Student: How does a small helical protein grip a surface that mixes aromatic rings, which favor burial, with charged and polar groups that need partners once water is displaced? The target is a PadR N-terminal domain-containing transcription regulator from Acidobacteriota, and the minibinder has 65 residues.

Target: MSTVDNQRGALELLQGTLEVLILRSLQVAPNHAYGISQFLERQSEYEFLVDNGSLYPALQRLLQRRWITSQWKKSSNGRRAKYYRLTALGRTQLVAAKSRWLRFVEAMGRILAPQR

Starting binder: SKKEEIKKLLREALKALDKLEKYARKAMKKAIENGFDEKLAKEILSEIRPEIFGKADDIMEALEQ

Co-folded model of the target and the binder:
């Protein structure tokens, strides 16, 4: 891949950050959209705030890729909620994405380090 | 068609729900900056958000039909 593709890869990683975090939330437990949002906000100590305008498009992309599935379930108050669950393919993709993220962080560390 | 017109309106309703959440967060942040109780402000936001996501779930389901 060319240098331009490397720049696109970095942009895709940044654009896909919410998707990786969603997969991580669902690795812990299946959940509905609000529950995923709460998990991410609490785990980030509210440094990362998730709104429905960002969350639902990301969920739809993950569904289209078959990295997650969904099922309607009734809640205790009789109201139904759409629950999402990580697929086997999604688990594989989460591992790969985490590896890429860690390499990106390491590379960032080298770039930002003081030079002699 | 009528179905596509209805779907377009439902997508606008989703945008309106997103705006409501953003404005609620902004209002609470501003209240905290002006000396309102941070704990109380977070409690109010925690009441609004579940309702917004609940309605968003319903709208998304309608759009998928």
């Amino acid at each position: 891949m060319s240098t331009v593709d490397n720049q696109r890869g970095a942009l895709e990683l940044l654009q896909g950050t919410l998707e990786v975090l969603i997969l991580r939330s669902l690795q812990v437990a299946p959940n509905h959209a609000y529950g995923i949002s709460q998990f991410l906000e609490r785990q980030s100590e509210y440094e990362f705030l998730v709104d429905n305008g960002s969350l639902y498009p990301a969920l739809q992309r993950l569904l289209q890729r078959r990295w997650i599935t969904s099922q309607w379930k009734k809640s205790s108050n009789g109201r139904r909620a759409k629950y999402y669950r990580l697929t086997a393919l999604g688990r594989t993709q989460l591992v790969a994405a985490k590896s890429r993220w860690l390499r990106f962080v390491e590379a960032m560390g080298r770039i930002l380090a003081p030079q002699r | 068609s009528k179905k596509e017109e209805i779907k377009k309106l439902l997508r606008e309703a989703l945008k309106a729900l997103d705006k409501l959440e953003k404005y609620a967060r902004k209002a609470m942040k501003k209240a905290i900056e002006n000396g309102f109780d941070e704990k109380l402000a977070k409690e109010i936001l925690s009441e609004i958000r579940p309702e917004i996501f609940g309605k968003a779930d319903d709208i998304m389901e309608a759009l998928e039909q």

Tutor: It has to match shape and polarity together. Every structure and binding effect here is a computed estimate, not a measurement.

Student: Does mutating the binder's Asp57 to Ile and Glu64 to Tyr enhance affinity?

Tutor: No, predicted affinity is greatly diminished. Asp57 hydrogen-bonds to target Tyr56, and Glu64 forms a salt bridge with target Lys82. The variant cannot be placed reliably, perhaps because both carboxylates are gone.

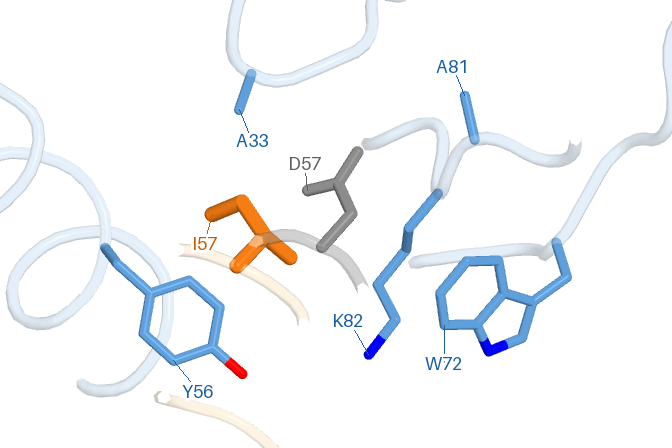
Asp57 to Ile near target Tyr56, Trp72 and Lys82, with the old side chain gray, the new orange and target residues blue. Dashes in these pictures mark polar contacts in a single prediction; only those that persist from model to model count as bonds in the text.

Student: Are Asp18 to Glu, Lys30 to Tyr and Gly54 to Leu bad news for binding?

Tutor: Yes, very bad news in the prediction. Asp18 hydrogen-bonds to the backbone of target Gly53, while the other positions lack steady contacts. A longer acid might spoil that bond, but without a dependable structure the cause stays open.

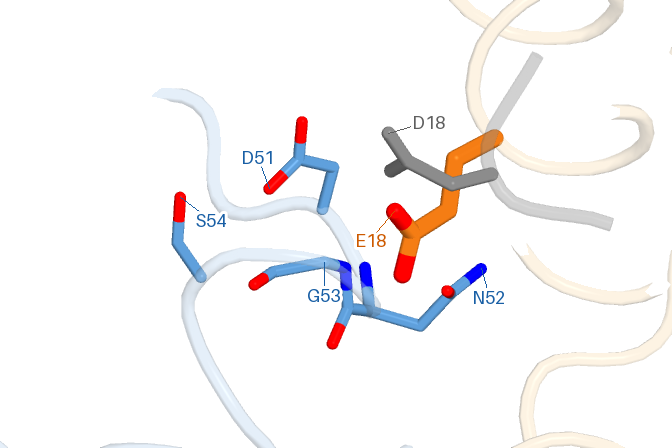
Asp18 to Glu, overlaid on the earlier pose, near target Asp51 and Gly53.

Student: Say what Lys22 to Glu and Arg25 to Lys do to the interaction.

Tutor: They are predicted to loosen it. Lys22 pairs with target Asp51, and Arg25 with target Glu41. The new arrangement is uncertain, but Glu22 would plausibly be repelled by this acidic patch.

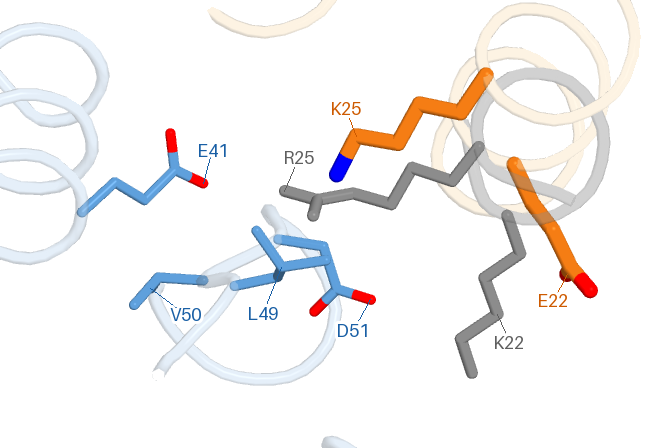
Arg25 to Lys and Lys22 to Glu near target Glu41 and Asp51.

Student: Before I order Ile52 to Thr, Asp57 to His and Met60 to His, do they hurt?

Tutor: Yes, modelled binding suffers. Ile52 only grazes target Asn52, but Asp57 and Met60 both engage target Tyr56. Histidines may fit poorly around that ring, though no trustworthy placement emerges.

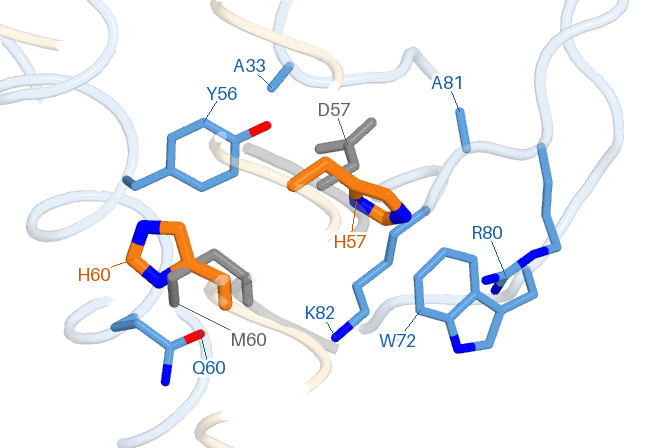
Asp57 to His and Met60 to His near target Tyr56 and Trp72.

Student: Do Phe53 to Ile, Lys55 to Trp and Ala56 to Phe do anything at all?

Tutor: Yes, they sharply weaken predicted binding and leave the docking unsettled. Phe53 nestles among target Ala33, Tyr34, Ser37, Asn52 and Tyr56, and Ala56 also meets that last tyrosine. Removing the ring while adding bulk nearby probably disrupts the fit.

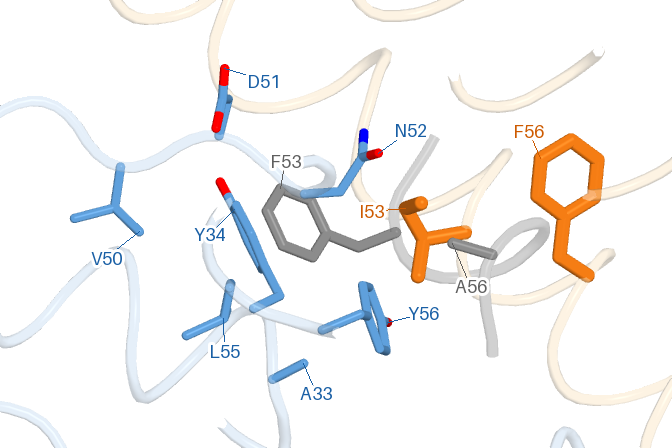
Phe53 to Ile and Ala56 to Phe, overlaid on the earlier pose, near target Tyr34 and Tyr56.

Student: What is the net effect of Arg25 to Val and Phe53 to Ala?

Tutor: A large computed loss, with no clear binding geometry. Valine cannot keep the salt bridge to target Glu41, and alanine cannot fill the ring's space. Either could be responsible.

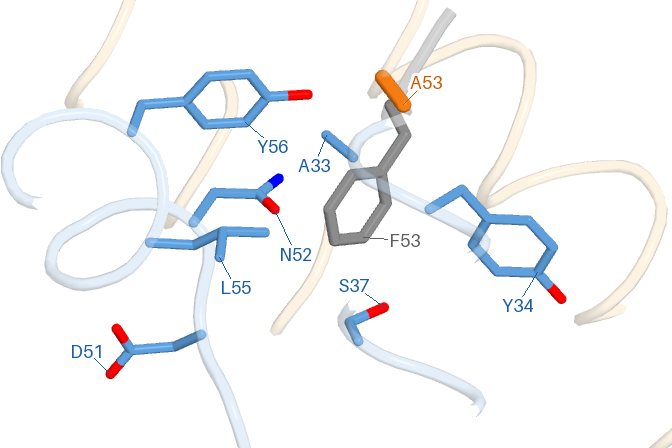
Phe53 to Ala near target Ala33, Tyr34 and Tyr56.

Student: Do Arg49 to Ala and Glu61 to Ser enhance affinity?

Tutor: No, expected affinity is diminished. Arg49 bonds to target Ser37, Glu41 and the Val50 backbone, while Glu61 rests against target Trp72. The variant's position is unresolved, but short side chains presumably cannot reach these partners.

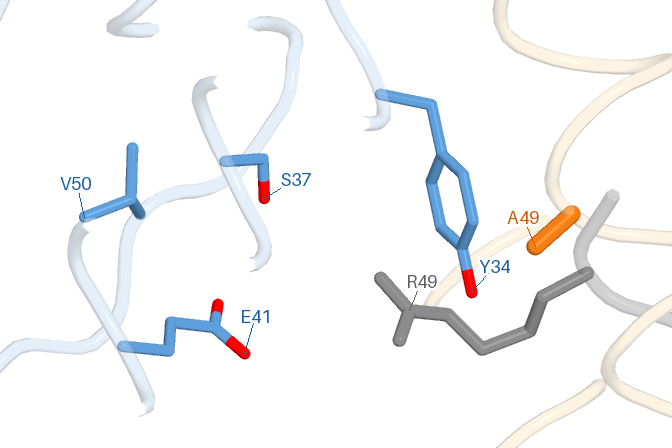
Arg49 to Ala near target Ser37, Glu41 and Val50.

Student: Is Asp18 to Leu bad news?

Tutor: No, it is predicted to be neither good nor bad, so the start remains the working design. Leucine avoids the like charge of target Asp51 and reaches target Tyr56. That may be offset by losing the hydrogen bond to target Gly53 and the binder's Arg25 salt bridge.

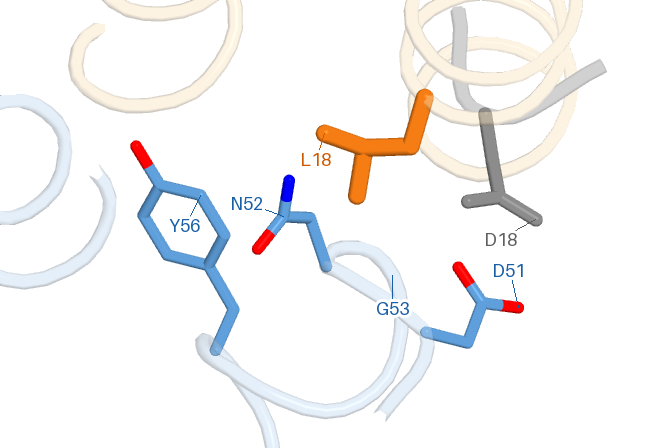
Asp18 to Leu near target Asp51, Gly53 and Tyr56.

Student: Say what Leu17 to Ser, Asp18 to Lys and Arg25 to Met do.

Tutor: They greatly loosen the modelled interaction, leaving no convincing complex. Methionine lacks the charge that pairs with target Glu41. Leu17 hardly meets the target, though serine there might destabilize the binder's fold.

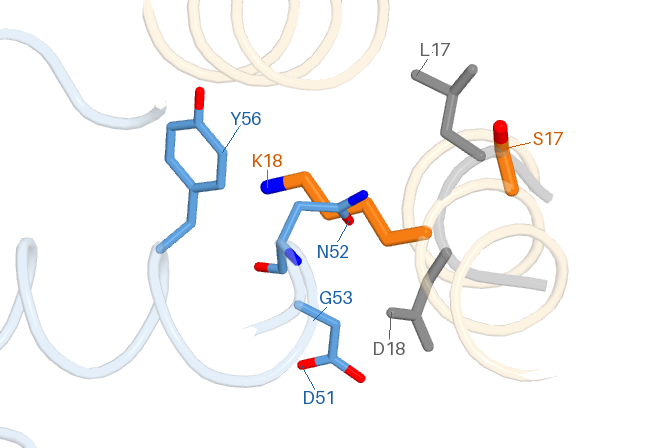
Asp18 to Lys and Leu17 to Ser, overlaid on the earlier pose, near target Asn52 and Gly53.

Student: Before I order Ser46 to Gln, does it hurt?

Tutor: No, it is predicted to help greatly, and it joins the working design. Either residue, on the second helix, merely brushes target Tyr34. Elsewhere, binder Arg25 gains a salt bridge to target Asp51, and binder Asp18 loses its bond to target Gly53. The local contacts don't explain so large a gain.

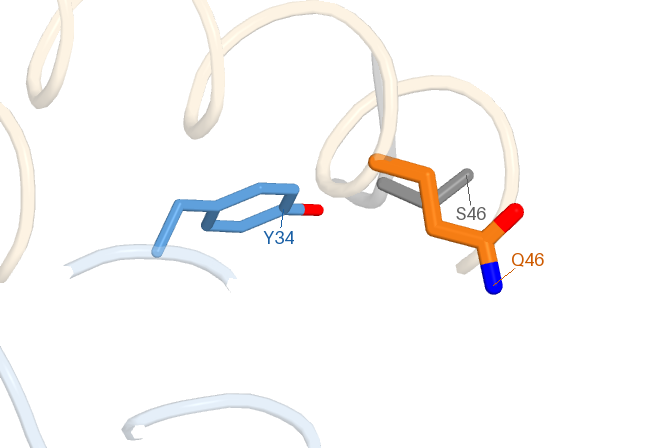
Ser46 to Gln near target Tyr34.

Student: Do Asp18 to Lys and Met60 to Glu do anything?

Tutor: Yes, they weaken computed binding severely. Lys18 still lies against target Gly53, but position 60 leaves target Tyr56 and Gln60 for Trp72. Trading nonpolar cover on the tyrosine for a charge may be costly, though this round doesn't isolate it.

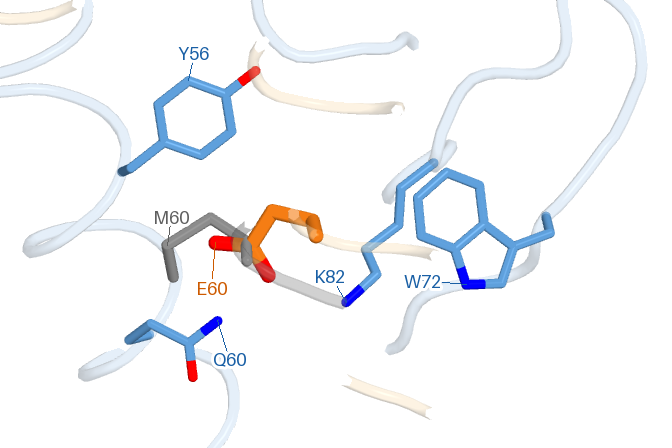
Met60 to Glu near target Tyr56, Gln60 and Trp72.

Student: What is the net effect of Arg49 to Lys, Pro50 to Lys and Gly54 to Phe?

Tutor: A predicted gain, and all are carried forward. Lys49 preserves arginine's polar bonds, and Lys50 keeps proline's contact with target Tyr34. Where glycine has no steady partner, Phe54 lies against target His32, Tyr34, Arg79 and Ala81. That added packing is a plausible contributor, but the mutations share the credit.

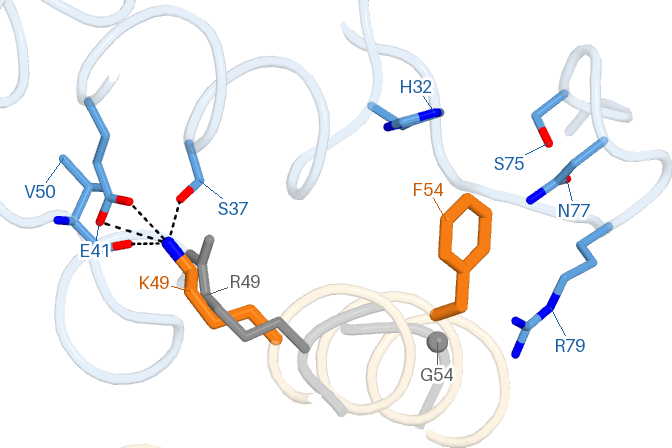
Arg49 to Lys and Gly54 to Phe near target His32, Glu41 and Arg79.

Student: Do Glu21 to Phe, Phe53 to Leu and Glu64 to Lys enhance affinity over this working design?

Tutor: No, predicted affinity falls steeply, and the placement becomes doubtful. Phenylalanine cannot keep Glu21's hydrogen bonds to target Asn52, leucine lacks Phe53's flat ring, and Lys64 would probably repel target Lys82.

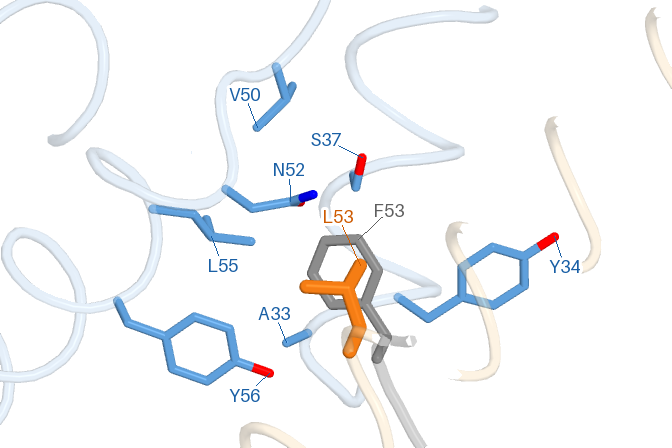
Phe53 to Leu near target Tyr34, Leu55 and Tyr56.

Student: Are Asp18 to Asn and Phe53 to Asp bad news?

Tutor: Yes, very bad for expected binding, with no reliable structure. Asparagine is a modest change beside target Gly53. The likelier problem is putting a charge where Phe53 touches target Ala33, Leu55 and the tyrosines.

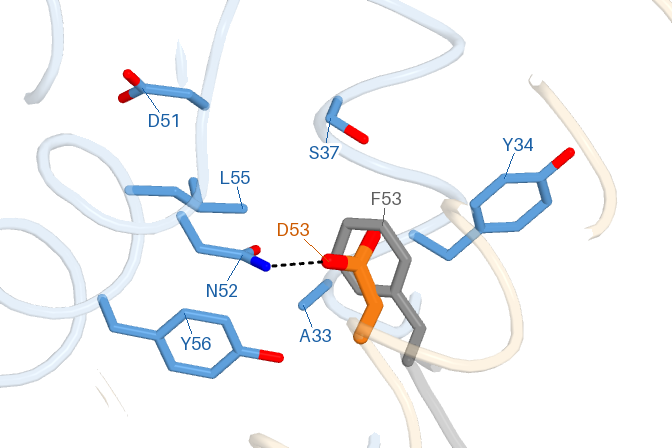
Phe53 to Asp near target Ala33, Leu55 and Tyr56.

Student: Say what Gln46 to Ala, Lys50 to Pro and Phe54 to Gly do.

Tutor: They loosen the predicted interaction drastically, leaving its geometry unclear. In the working design, Gln46 now hydrogen-bonds to target Glu41. Alanine cannot do that, and glycine gives up Phe54's packing, so this round probably undoes earlier gains.

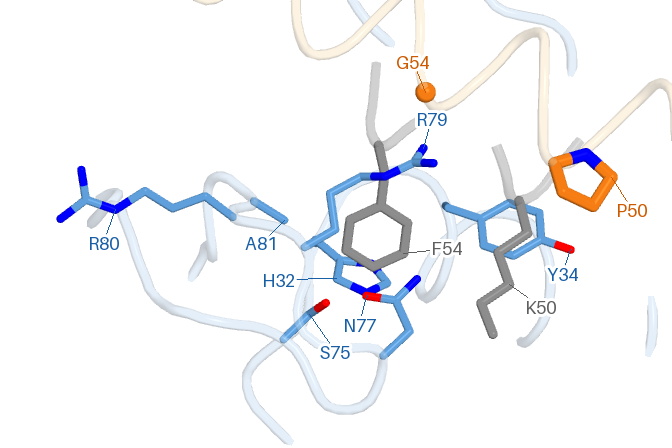
Phe54 to Gly and Lys50 to Pro near target His32, Tyr34 and Arg79.

Student: Before I order Asp18 to His and Leu45 to Phe, do they hurt?

Tutor: No, they help modelled binding, and both are kept. His18 stays against target Gly53 and removes an acid beside target Asp51, while the binder's backbone at Leu17 and His18 gains hydrogen bonds to target Asn52. Phe45 has no lasting target contact, so any contribution may be indirect.

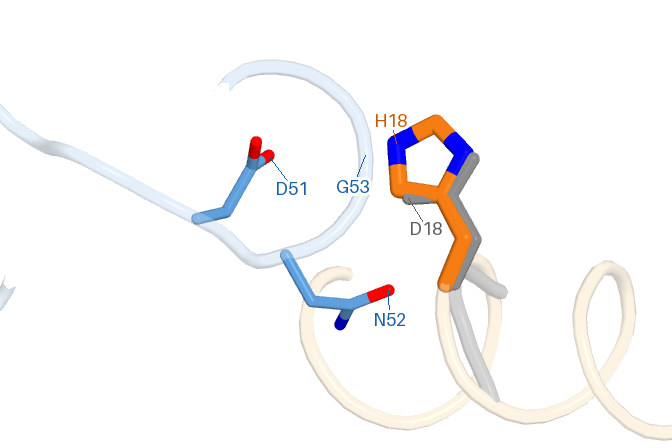
Asp18 to His near target Asp51, Asn52 and Gly53.

Student: Does Ile52 to Lys do anything at all?

Tutor: Yes, it greatly weakens predicted binding. Lysine hydrogen-bonds to target Asn52, which isoleucine only skims, but the binder's Leu17 loses its bond to that residue and Glu21 loses its hold on that residue's backbone. The new bond seems to displace a better network.

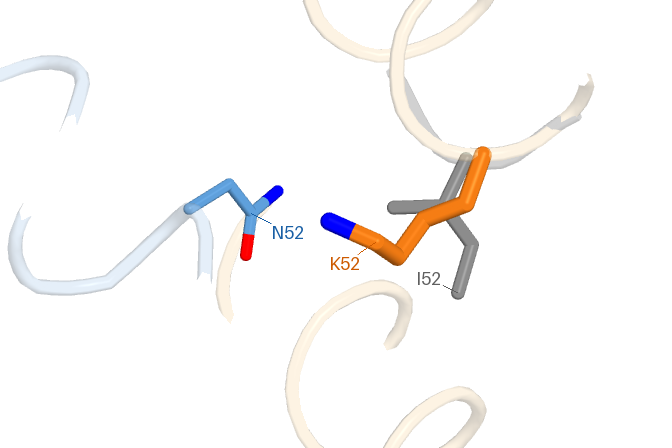
Binder Ile52 to Lys near target Asn52.

Student: Which design comes out best?

Tutor: The one carrying Asp18 to His, Leu45 to Phe, Ser46 to Gln, Arg49 to Lys, Pro50 to Lys and Gly54 to Phe. It is predicted to bind far better than the start, with a confidently modelled interface.

Final binder: SKKEEIKKLLREALKALHKLEKYARKAMKKAIENGFDEKLAKEIFQEIKKEIFFKADDIMEALEQ

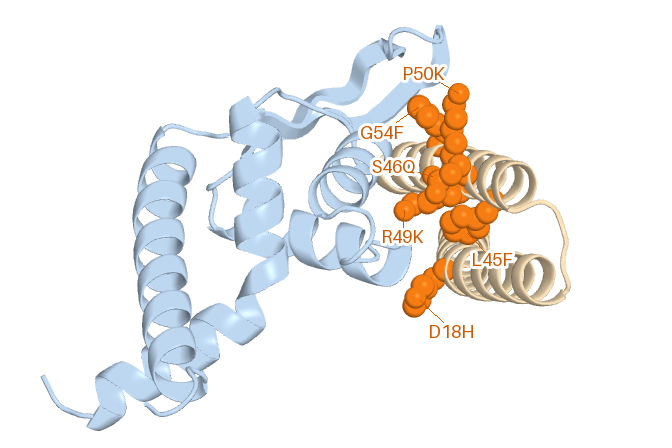
The final complex, with the target pale blue, the binder pale orange and side chains that differ from the start as orange spheres.

Student: So what does this target want from a binder?

Tutor: The predictions favor an aromatic center on the second helix: Phe53 against target Tyr34 and Tyr56, Phe54 beside it, and nonpolar Met60 further along. Around that center they favor complementary polar groups, with positive side chains at 25 and 49 facing target Glu41, and acids at 57 and 64 reaching target Tyr56 and Lys82. On the first helix, Leu17, His18 and Glu21 hold target Asn52. Glutamine at 46 is the only mutation with a predicted gain on its own.

They disfavor lysine at binder position 52, and variants that replace Phe53, make position 60 polar or strip away the charge pairs. Those last warnings come from combined mutations, so each residue's share remains an inference.